Designing a minibinder against a DUF1491 family protein

Let's begin with a tyrosine. It sits on a strand of our target, a DUF1491 family protein from Hyphomicrobiales, with a phenylalanine nearby and arginines and glutamates around them.

Here is the target: MRLTSDFWCSAFMRQIRAEGGFAYLTRRGSQEAGAIFILFRRNDGFIDLYAPAPQSAYQGDQNYDDRQFMSVLLSSKEDVVVDKLEKELRFDPDLWLVEVENYNSNTLPHFVHVLNLE

And here is our starting design, a helical minibinder of 68 residues: SEEIERIKEEVRKRAREATRELKRAGKLSKEDRDEIFELVDEVNDEEDLEEVREKARELYEKLAEVLQ

Folding the sequences together gives this model.
Amino acid sequence: MRLTSDFWCSAFMRQIRAEGGFAYLTRRGSQEAGAIFILFRRNDGFIDLYAPAPQSAYQGDQNYDDRQFMSVLLSSKEDVVVDKLEKELRFDPDLWLVEVENYNSNTLPHFVHVLNLE
Amino acid sequence: SEEIERIKEEVRKRAREATRELKRAGKLSKEDRDEIFELVDEVNDEEDLEEVREKARELYEKLAEVLQ
């Protein structure tokens, strides 16, 4: 069973909040299938931005709540992140944006997987 | 409906702005934060226009109380 983007974002934000973090739905996208971007706003003022992993990774995940992400910006300033998001929105106006604060991104929920593309 | 989604979007925006400002000022308790997020979730989960409006007002009253 595959969760909609709407439901996944809601579950993600609830889990972050349960762990003491702040999570906001900054942009609502396509209810069923919109791509989910996750923005981690760090206490030092820098931002990490995560995008969905390549589509091939989703083909192996059809029956799970899990979603795979990759970092597309790390330790970046606000203006760089805003510019990146504007470009992403130009190509995909259906994307979702969830912002997270006060949360250690090294302890992401079990259903959130970050690919190491180094 | 379009009106329901407009209210939900405004609720999300207003709550985000308020909690971010209160957090920066050191004026947001965990209890108030949790209540605010719960109220936002209730608005976003609602499908009836009058219920959405009522729950949005409840949220705005809570925000006004905390910002005081």

That tyrosine is the target's Tyr24, its neighbour is Phe22, and the binder's first two helices meet both. Each candidate makes substitutions in the best binder so far, which we'll call the baseline. All the structures and outcomes are computed predictions, untested by experiment.

1. We start with Phe37Glu, in helix 2, where the phenylalanine rests against target Arg17, Phe22 and Tyr24. Here's the takeaway: predicted binding deteriorates, and we keep the baseline. No reliable bound arrangement emerges. Glutamate could in principle pair with the arginine, but it probably cannot replace a ring lying among aromatic neighbours.

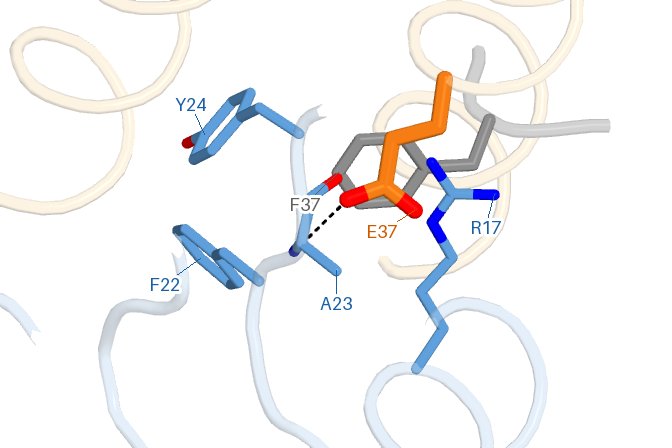
Phe37Glu, with the old side chain gray, the new one orange, and target Arg17, Phe22 and Tyr24 blue. Dashes in these pictures mark polar contacts in a single prediction; the discussion ignores those that don't recur across predictions.

2. Next comes Arg12Tyr, in helix 1, where the arginine touches target Leu25. This form of the binder is predicted to grip about as tightly, so the baseline stays. The tyrosine reaches target Met13 and Tyr24 as well as Leu25, while binder Lys23 loses its salt bridge to target Glu101. Gains and losses may simply cancel.

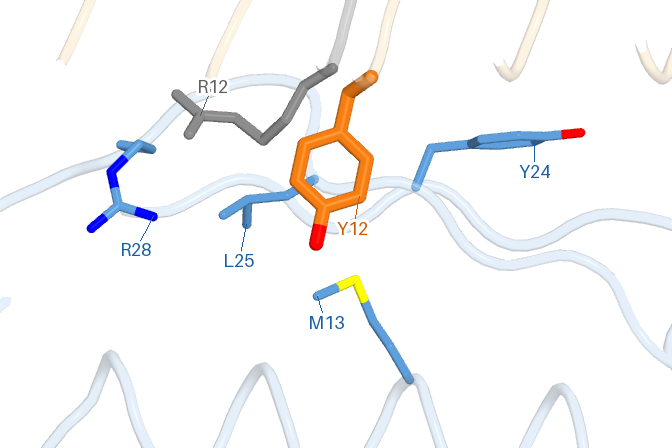
Arg12Tyr beside target Met13, Tyr24, Leu25 and Arg28.

3. Phe37Leu puts an aliphatic side chain where the ring meets target Arg17, Phe22 and Tyr24. As a result, predicted affinity decreases, and Phe37 stays. The candidate finds no convincing placement. Being hydrophobic is apparently not enough here; the ring's size and flat face probably matter.

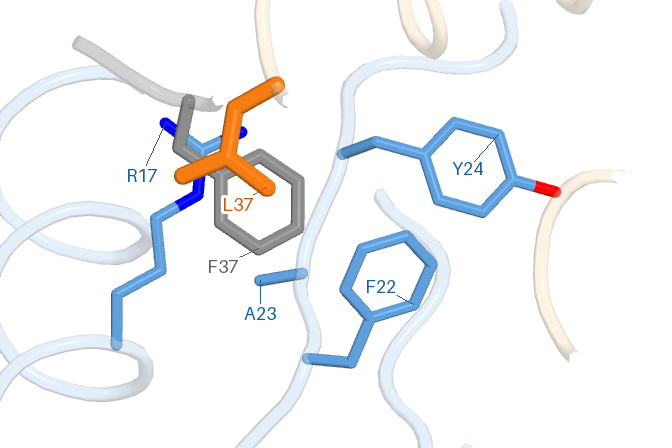
Phe37Leu beside target Arg17, Phe22 and Tyr24.

4. Now consider Lys8Arg/Lys23Leu/Glu58Lys. Binder Lys23, in helix 1, touches target Phe22 and pairs with Glu101; binder Lys8, in the same helix, and Glu58, in helix 3, have no steady partners. By prediction this is likely a wash, and we don't keep it. Leu23 lies against target Phe22 and Asn102, perhaps making up for the lost salt bridge, while Arg8 approaches the like charge of target Arg28.

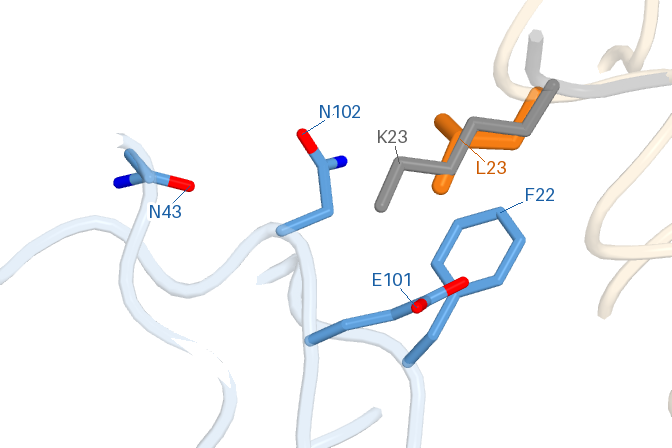
Lys23Leu beside target Phe22, Glu101 and Asn102.

5. Arg12Met/Arg20Asn/Phe37Trp changes the contact with target Leu25, the helix 1 arginine that pairs with target Glu99 and Glu101, and the ring on the aromatic patch. The takeaway is that modelled binding deteriorates, leaving the baseline in place. No dependable complex forms. Lost salt bridges or an oversized ring could be responsible, but we can't separate them.

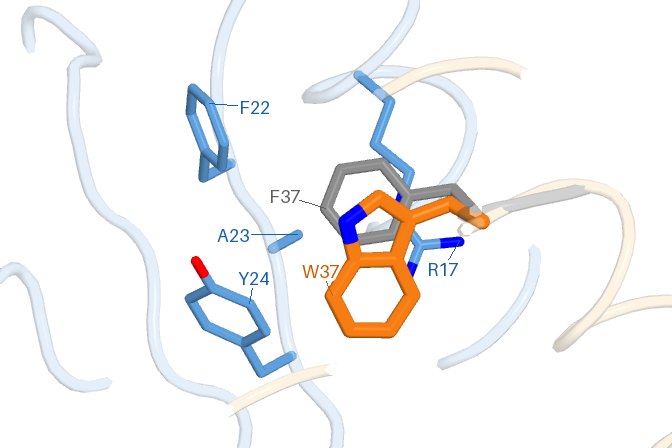
Phe37Trp, superimposed on the baseline's pose, near target Arg17, Phe22 and Tyr24.

6. Arg20Gln/Lys23Gln/Phe37Asn puts neutral amides in place of the partners of target Glu99 and Glu101 and of the ring against target Phe22 and Tyr24. This form is expected to grip less tightly, so we set it aside. Its position on the target is uncertain, plausibly because charge pairing and aromatic packing go at once.

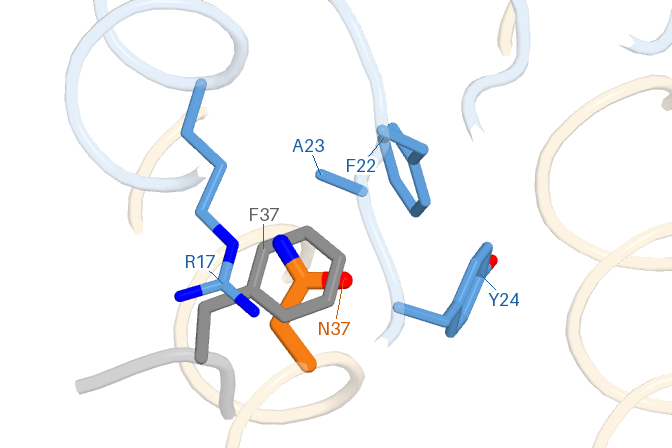
Phe37Asn beside target Arg17, Phe22 and Tyr24.

7. Asp41Lys reverses a charge in helix 2, where the aspartate forms a salt bridge with target Arg17. As a result, computed affinity decreases, and Asp41 stays. We get no trustworthy contacts, but the likely reason is that lysine brings positive charge to an already positive part of the target.

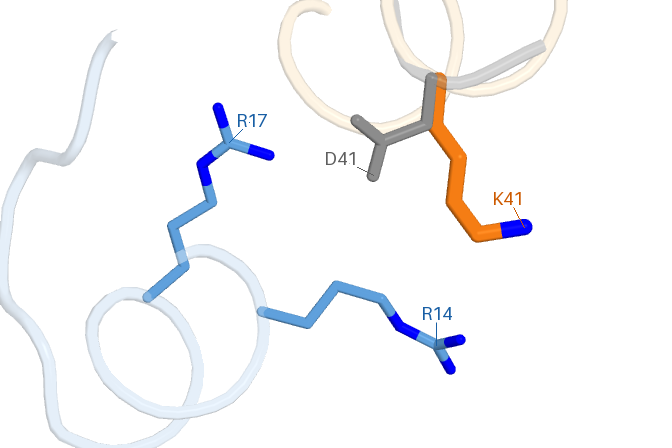
Asp41Lys, overlaid on the baseline's pose, near target Arg14 and Arg17.

8. Take Leu28Phe/Arg33Gln/Asp41Lys. Binder Leu28, in a loop, touches target Phe22. So does binder Arg33, in helix 2, which also hydrogen-bonds to the backbone of target Arg17 and Gly21; Asp41 pairs with that same arginine. The prediction makes this a likely setback, with no settled placement, and we drop it. Asp41Lys is unfavorable alone, so we learn little about its companions.

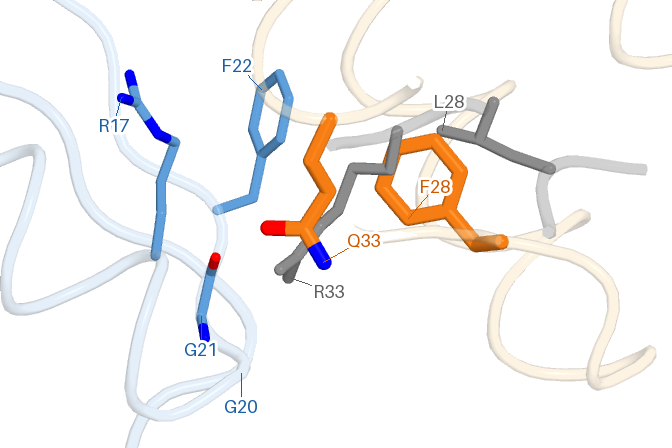
Arg33Gln and Leu28Phe beside target Arg17, Gly21 and Phe22.

9. Arg12Val/Thr19Ile/Asp41Gln alters, in order, the contact with target Leu25, a hydrogen bond from helix 1 to target Tyr24, and the salt bridge to target Arg17. Our takeaway: predicted binding deteriorates, and the baseline stands. No clear complex emerges. Isoleucine lacks the hydroxyl and glutamine lacks the charge, and either loss might contribute.

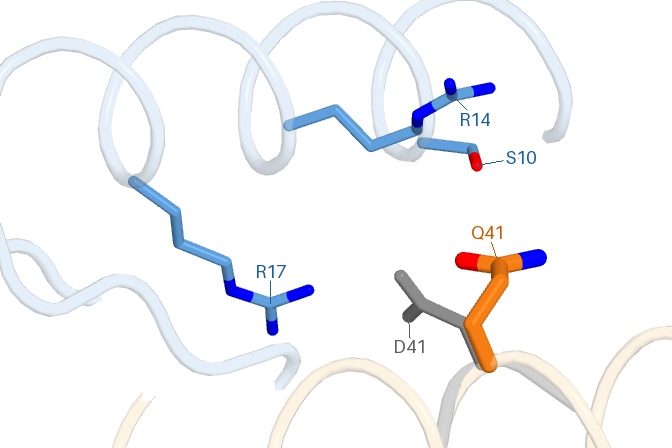
Asp41Gln, placed on the baseline's pose, near target Ser10, Arg14 and Arg17.

10. Arg20Asn/Lys23Trp/Arg33Tyr replaces the basic residues that reach target Glu99, Glu101 and the backbone of Arg17 and Gly21. This form is modelled as gripping less tightly and isn't kept. Its docking is unresolved. Extra rings near target Phe22 apparently don't compensate for the polar interactions given up.

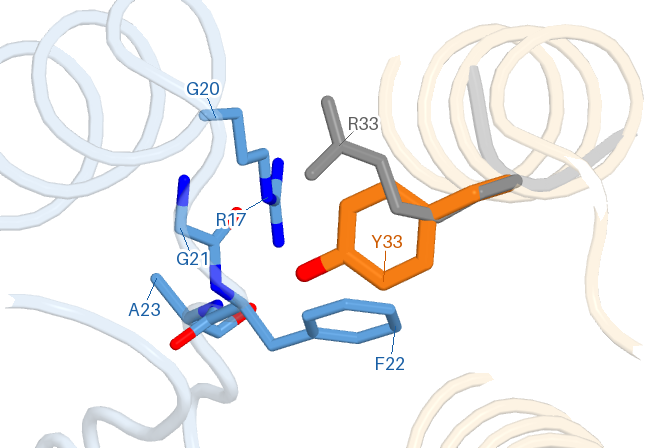
Arg33Tyr, superimposed on the baseline's pose, near target Arg17, Gly21 and Phe22.

11. In Arg16Leu/Lys23Asp/Phe37Leu, we change a helix 1 arginine lying on target Tyr24, the lysine paired with target Glu101, and the ring on the aromatic patch. As a result, expected affinity decreases, and the baseline remains. There is no reliable pose. Phe37Leu could account for this alone, and Asp23 may repel the glutamate, so Leu16 can't be judged.

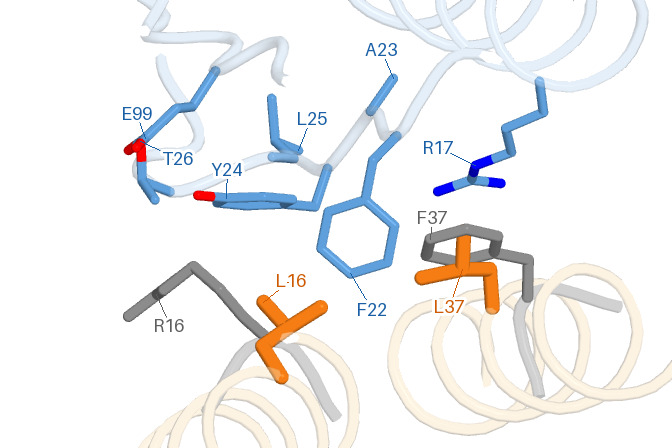
Phe37Leu and Arg16Leu beside target Arg17, Phe22, Tyr24 and Glu99.

12. Arg16Gly/Lys23Pro/Phe37Glu changes the same positions, facing target Tyr24, Glu101, Phe22 and Arg17. Computationally it is likely a setback, and we leave it behind. The binder finds no definite seat. Besides carrying the unfavorable Phe37Glu, it has glycine and proline in helix 1, and both tend to destabilize helices.

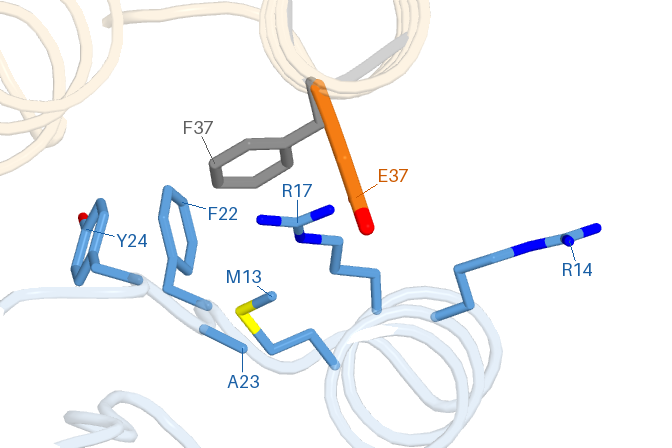
Phe37Glu, overlaid on the baseline's pose, near target Arg17, Phe22 and Tyr24.

13. Arg20Lys/Arg33Tyr/Phe37Lys changes the partner of target Glu99 and Glu101, the arginine bonded to the target's backbone, and the ring beside target Arg17. Here the takeaway is that computed binding deteriorates, so nothing carries forward. Without a credible complex we can only infer why: Lys37 may repel target Arg17, and tyrosine is unlikely to reproduce arginine's hydrogen bonds.

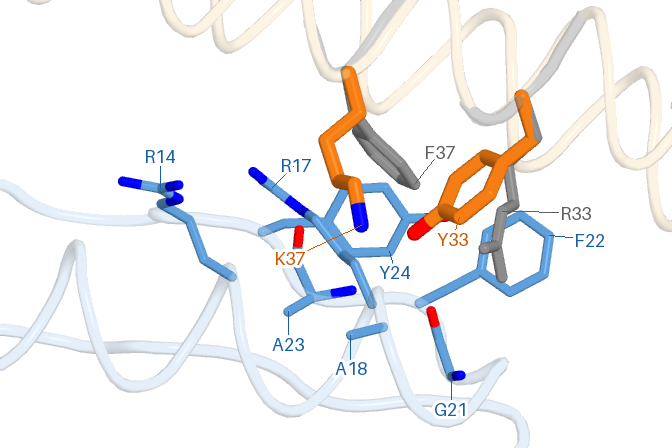
Phe37Lys and Arg33Tyr, placed on the baseline's pose, near target Arg17, Gly21, Phe22 and Tyr24.

14. Arg12Gln/Ala15Ser/Arg16Leu lies wholly in helix 1. The arginines touch target Leu25 and Tyr24 respectively, and the alanine has no steady contact. This form is predicted to grip far more tightly, and it becomes the baseline. Gln12 both touches target Leu25 and hydrogen-bonds to its backbone. Ser15 and Leu16 settle against target Tyr24, with Leu16 also touching Glu99. Binder Glu5 and Lys8 now reach target Arg28, although binder Arg20 loses its bridge to Glu99. Shorter, neutral side chains may let the helix fit the strand better, but no single substitution can take the credit.

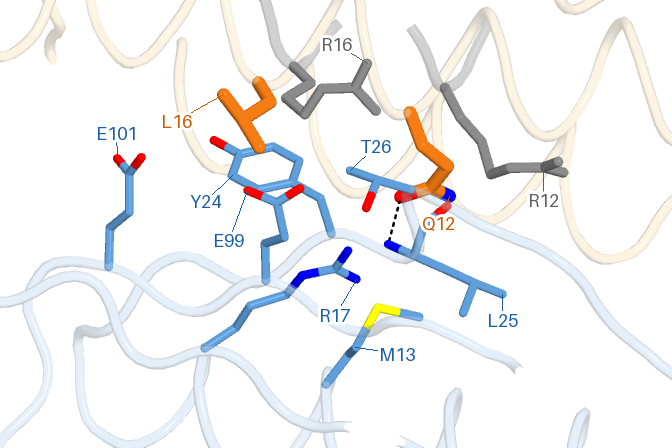
Arg12Gln and Arg16Leu beside target Tyr24, Leu25 and Glu99.

15. Glu5Lys/Glu9Asp/Arg20Thr is also in helix 1. In our new baseline, Glu5 pairs with target Arg28 and hydrogen-bonds to Gln31. Binder Glu9 touches target Thr26 and Arg27 and bonds to the Arg28 backbone, while binder Arg20 pairs with target Glu101 beside Arg41. With these substitutions, predicted affinity decreases sharply, and we discard them. No firm placement survives, perhaps because Lys5 repels target Arg28 while Thr20 gives up a salt bridge.

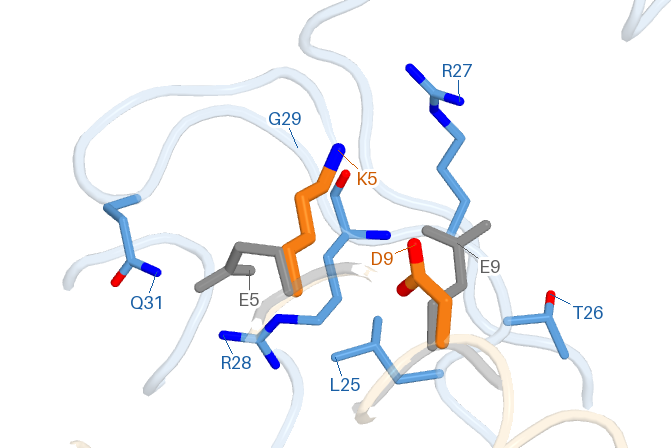
Glu9Asp and Glu5Lys, superimposed on the baseline's pose, near target Thr26, Arg27, Arg28 and Gln31.

16. Now Glu9Asp/Lys23Arg/Asn44Glu. Glu9 lies along target Thr26 to Arg28, Lys23 meets target Phe22 and Glu101, and Asn44, in helix 2, hydrogen-bonds to target Ser10 and Arg28. The prediction says this is likely an improvement, and it becomes the baseline. Asp9 and Glu44 both form salt bridges with target Arg28, Arg23 keeps the lysine's partners, and binder Arg20 regains target Glu99. Binder Glu5 loses its own bridge to Arg28. Better charge pairing overall is a plausible reason. Notice that Glu9Asp is also in the previous candidate: a group's outcome doesn't judge each member.

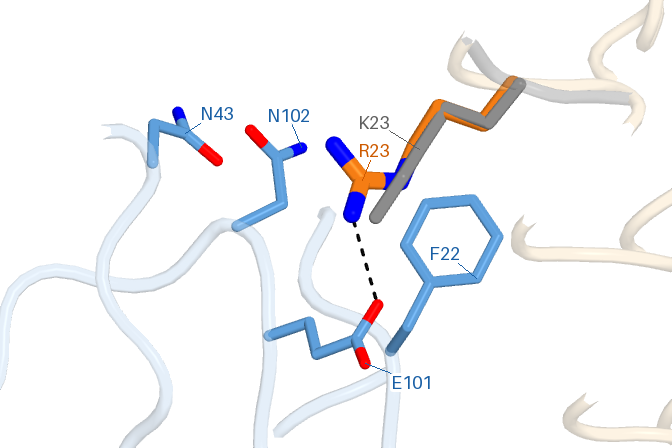
Lys23Arg beside target Phe22, Glu101 and Asn102.

17. In Glu5Phe/Glu44Leu/Asp45Asn, the outgoing Glu5 touches target Arg28, Glu44 pairs with it, and Asp45, in helix 2, pairs with target Arg14. The takeaway: modelled binding deteriorates greatly, and we keep the baseline. The bound arrangement becomes uncertain, probably because these target arginines lose acidic partners together.

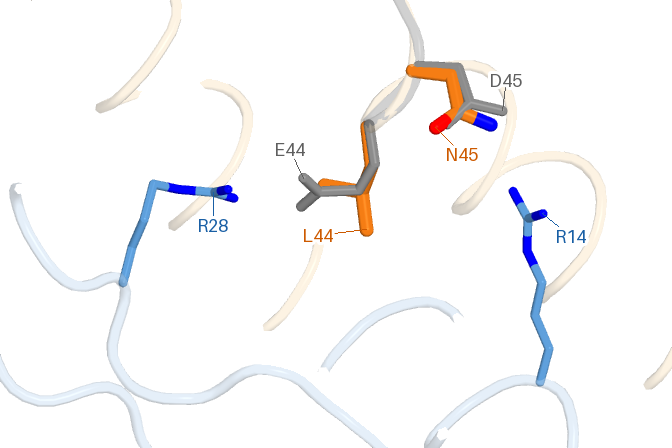
Glu44Leu and Asp45Asn, overlaid on the baseline's pose, near target Arg14 and Arg28.

18. Asp9Glu/Gln12Arg/Leu16Arg restores the starting residues at helix 1 positions that now engage target Arg28, Leu25 and Tyr24. This form is expected to grip far less tightly, so the baseline holds. Glu9 has no steady partner, and although the arginines still touch target Leu25 and Tyr24, the backbone hydrogen bond is gone. Binder Glu5 and Lys8 also leave target Arg28, suggesting that this end of the helix fits less well. Ser15 is still present, so it seems insufficient by itself.

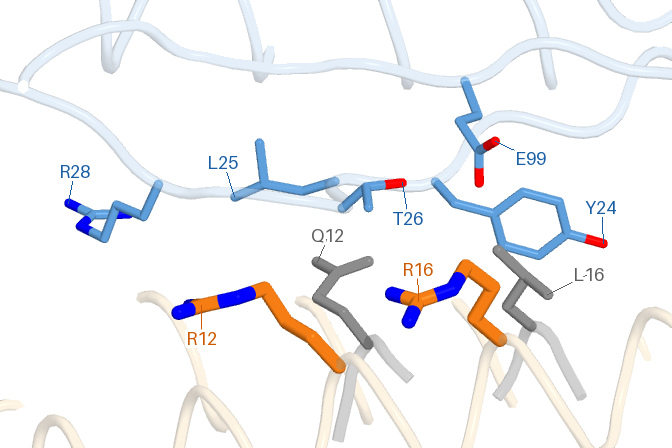
Leu16Arg and Gln12Arg beside target Tyr24, Leu25 and Arg28.

19. Thr19Asn changes a helix 1 residue that touches target Phe22 and hydrogen-bonds to Tyr24. By prediction it is likely an improvement, and we adopt it. Asparagine keeps both interactions, and binder Arg20 now also rests against target Glu101. The amide may offer better hydrogen-bond geometry, but such similar contacts don't really explain the gain.

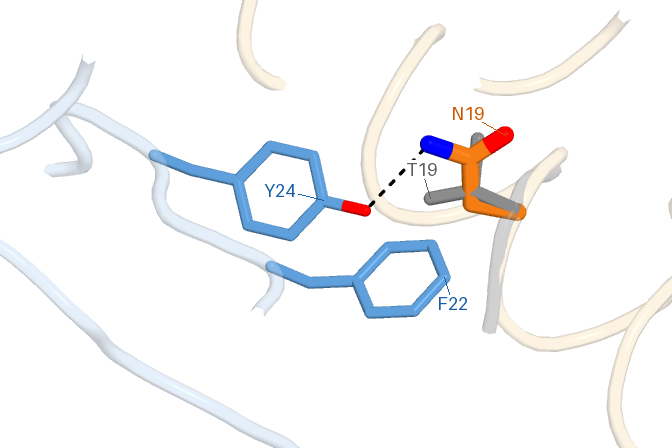
Thr19Asn beside target Phe22 and Tyr24.

That candidate is our best overall. It carries Glu9Asp/Arg12Gln/Ala15Ser/Arg16Leu/Thr19Asn/Lys23Arg/Asn44Glu, has a confidently modelled interface, and is predicted to bind far better than the start.

Here is its sequence: SEEIERIKDEVQKRSLEANRELRRAGKLSKEDRDEIFELVDEVEDEEDLEEVREKARELYEKLAEVLQ

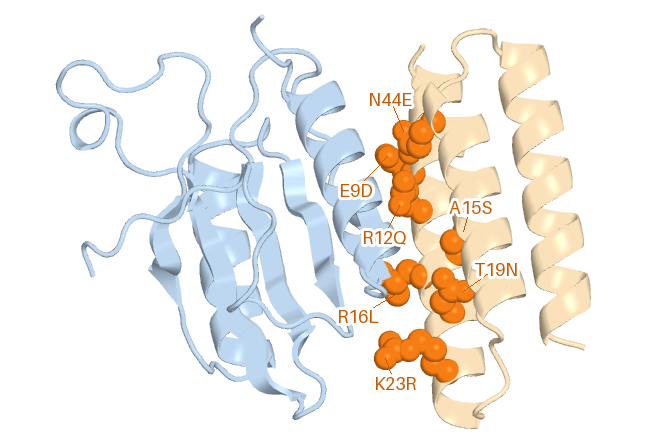
The whole final complex, with the target pale blue, the binder pale orange, and side chains that differ from the start as orange spheres.

So what does this target want from a binder? At the centre, the predictions favor covering target Phe22 and Tyr24, with phenylalanine at binder position 37 and asparagine at 19, both supported by single substitutions. Binder Leu28 and the backbone-bonding Arg33 complete that patch, though neither is tested alone. Along the target's strand, the favored combination is neutral: glutamine at 12 to bond with the Leu25 backbone and leucine at 16 against Tyr24. Serine at 15 comes with them but has no steady contact in the final complex.

Around that centre, the predictions favor complementary charges: acids at binder positions 9 and 44 for target Arg28, acids at 41 and 45 for the patch formed by target Arg14 and Arg17, and arginines at 20 and 23 facing target Glu99 and Glu101, although leucine at 23 is tolerated in one combination. They argue against leucine or glutamate at 37, a positive charge at 41, stripping several of the acids away, and returning positions 9, 12 and 16 together to their longer starting side chains.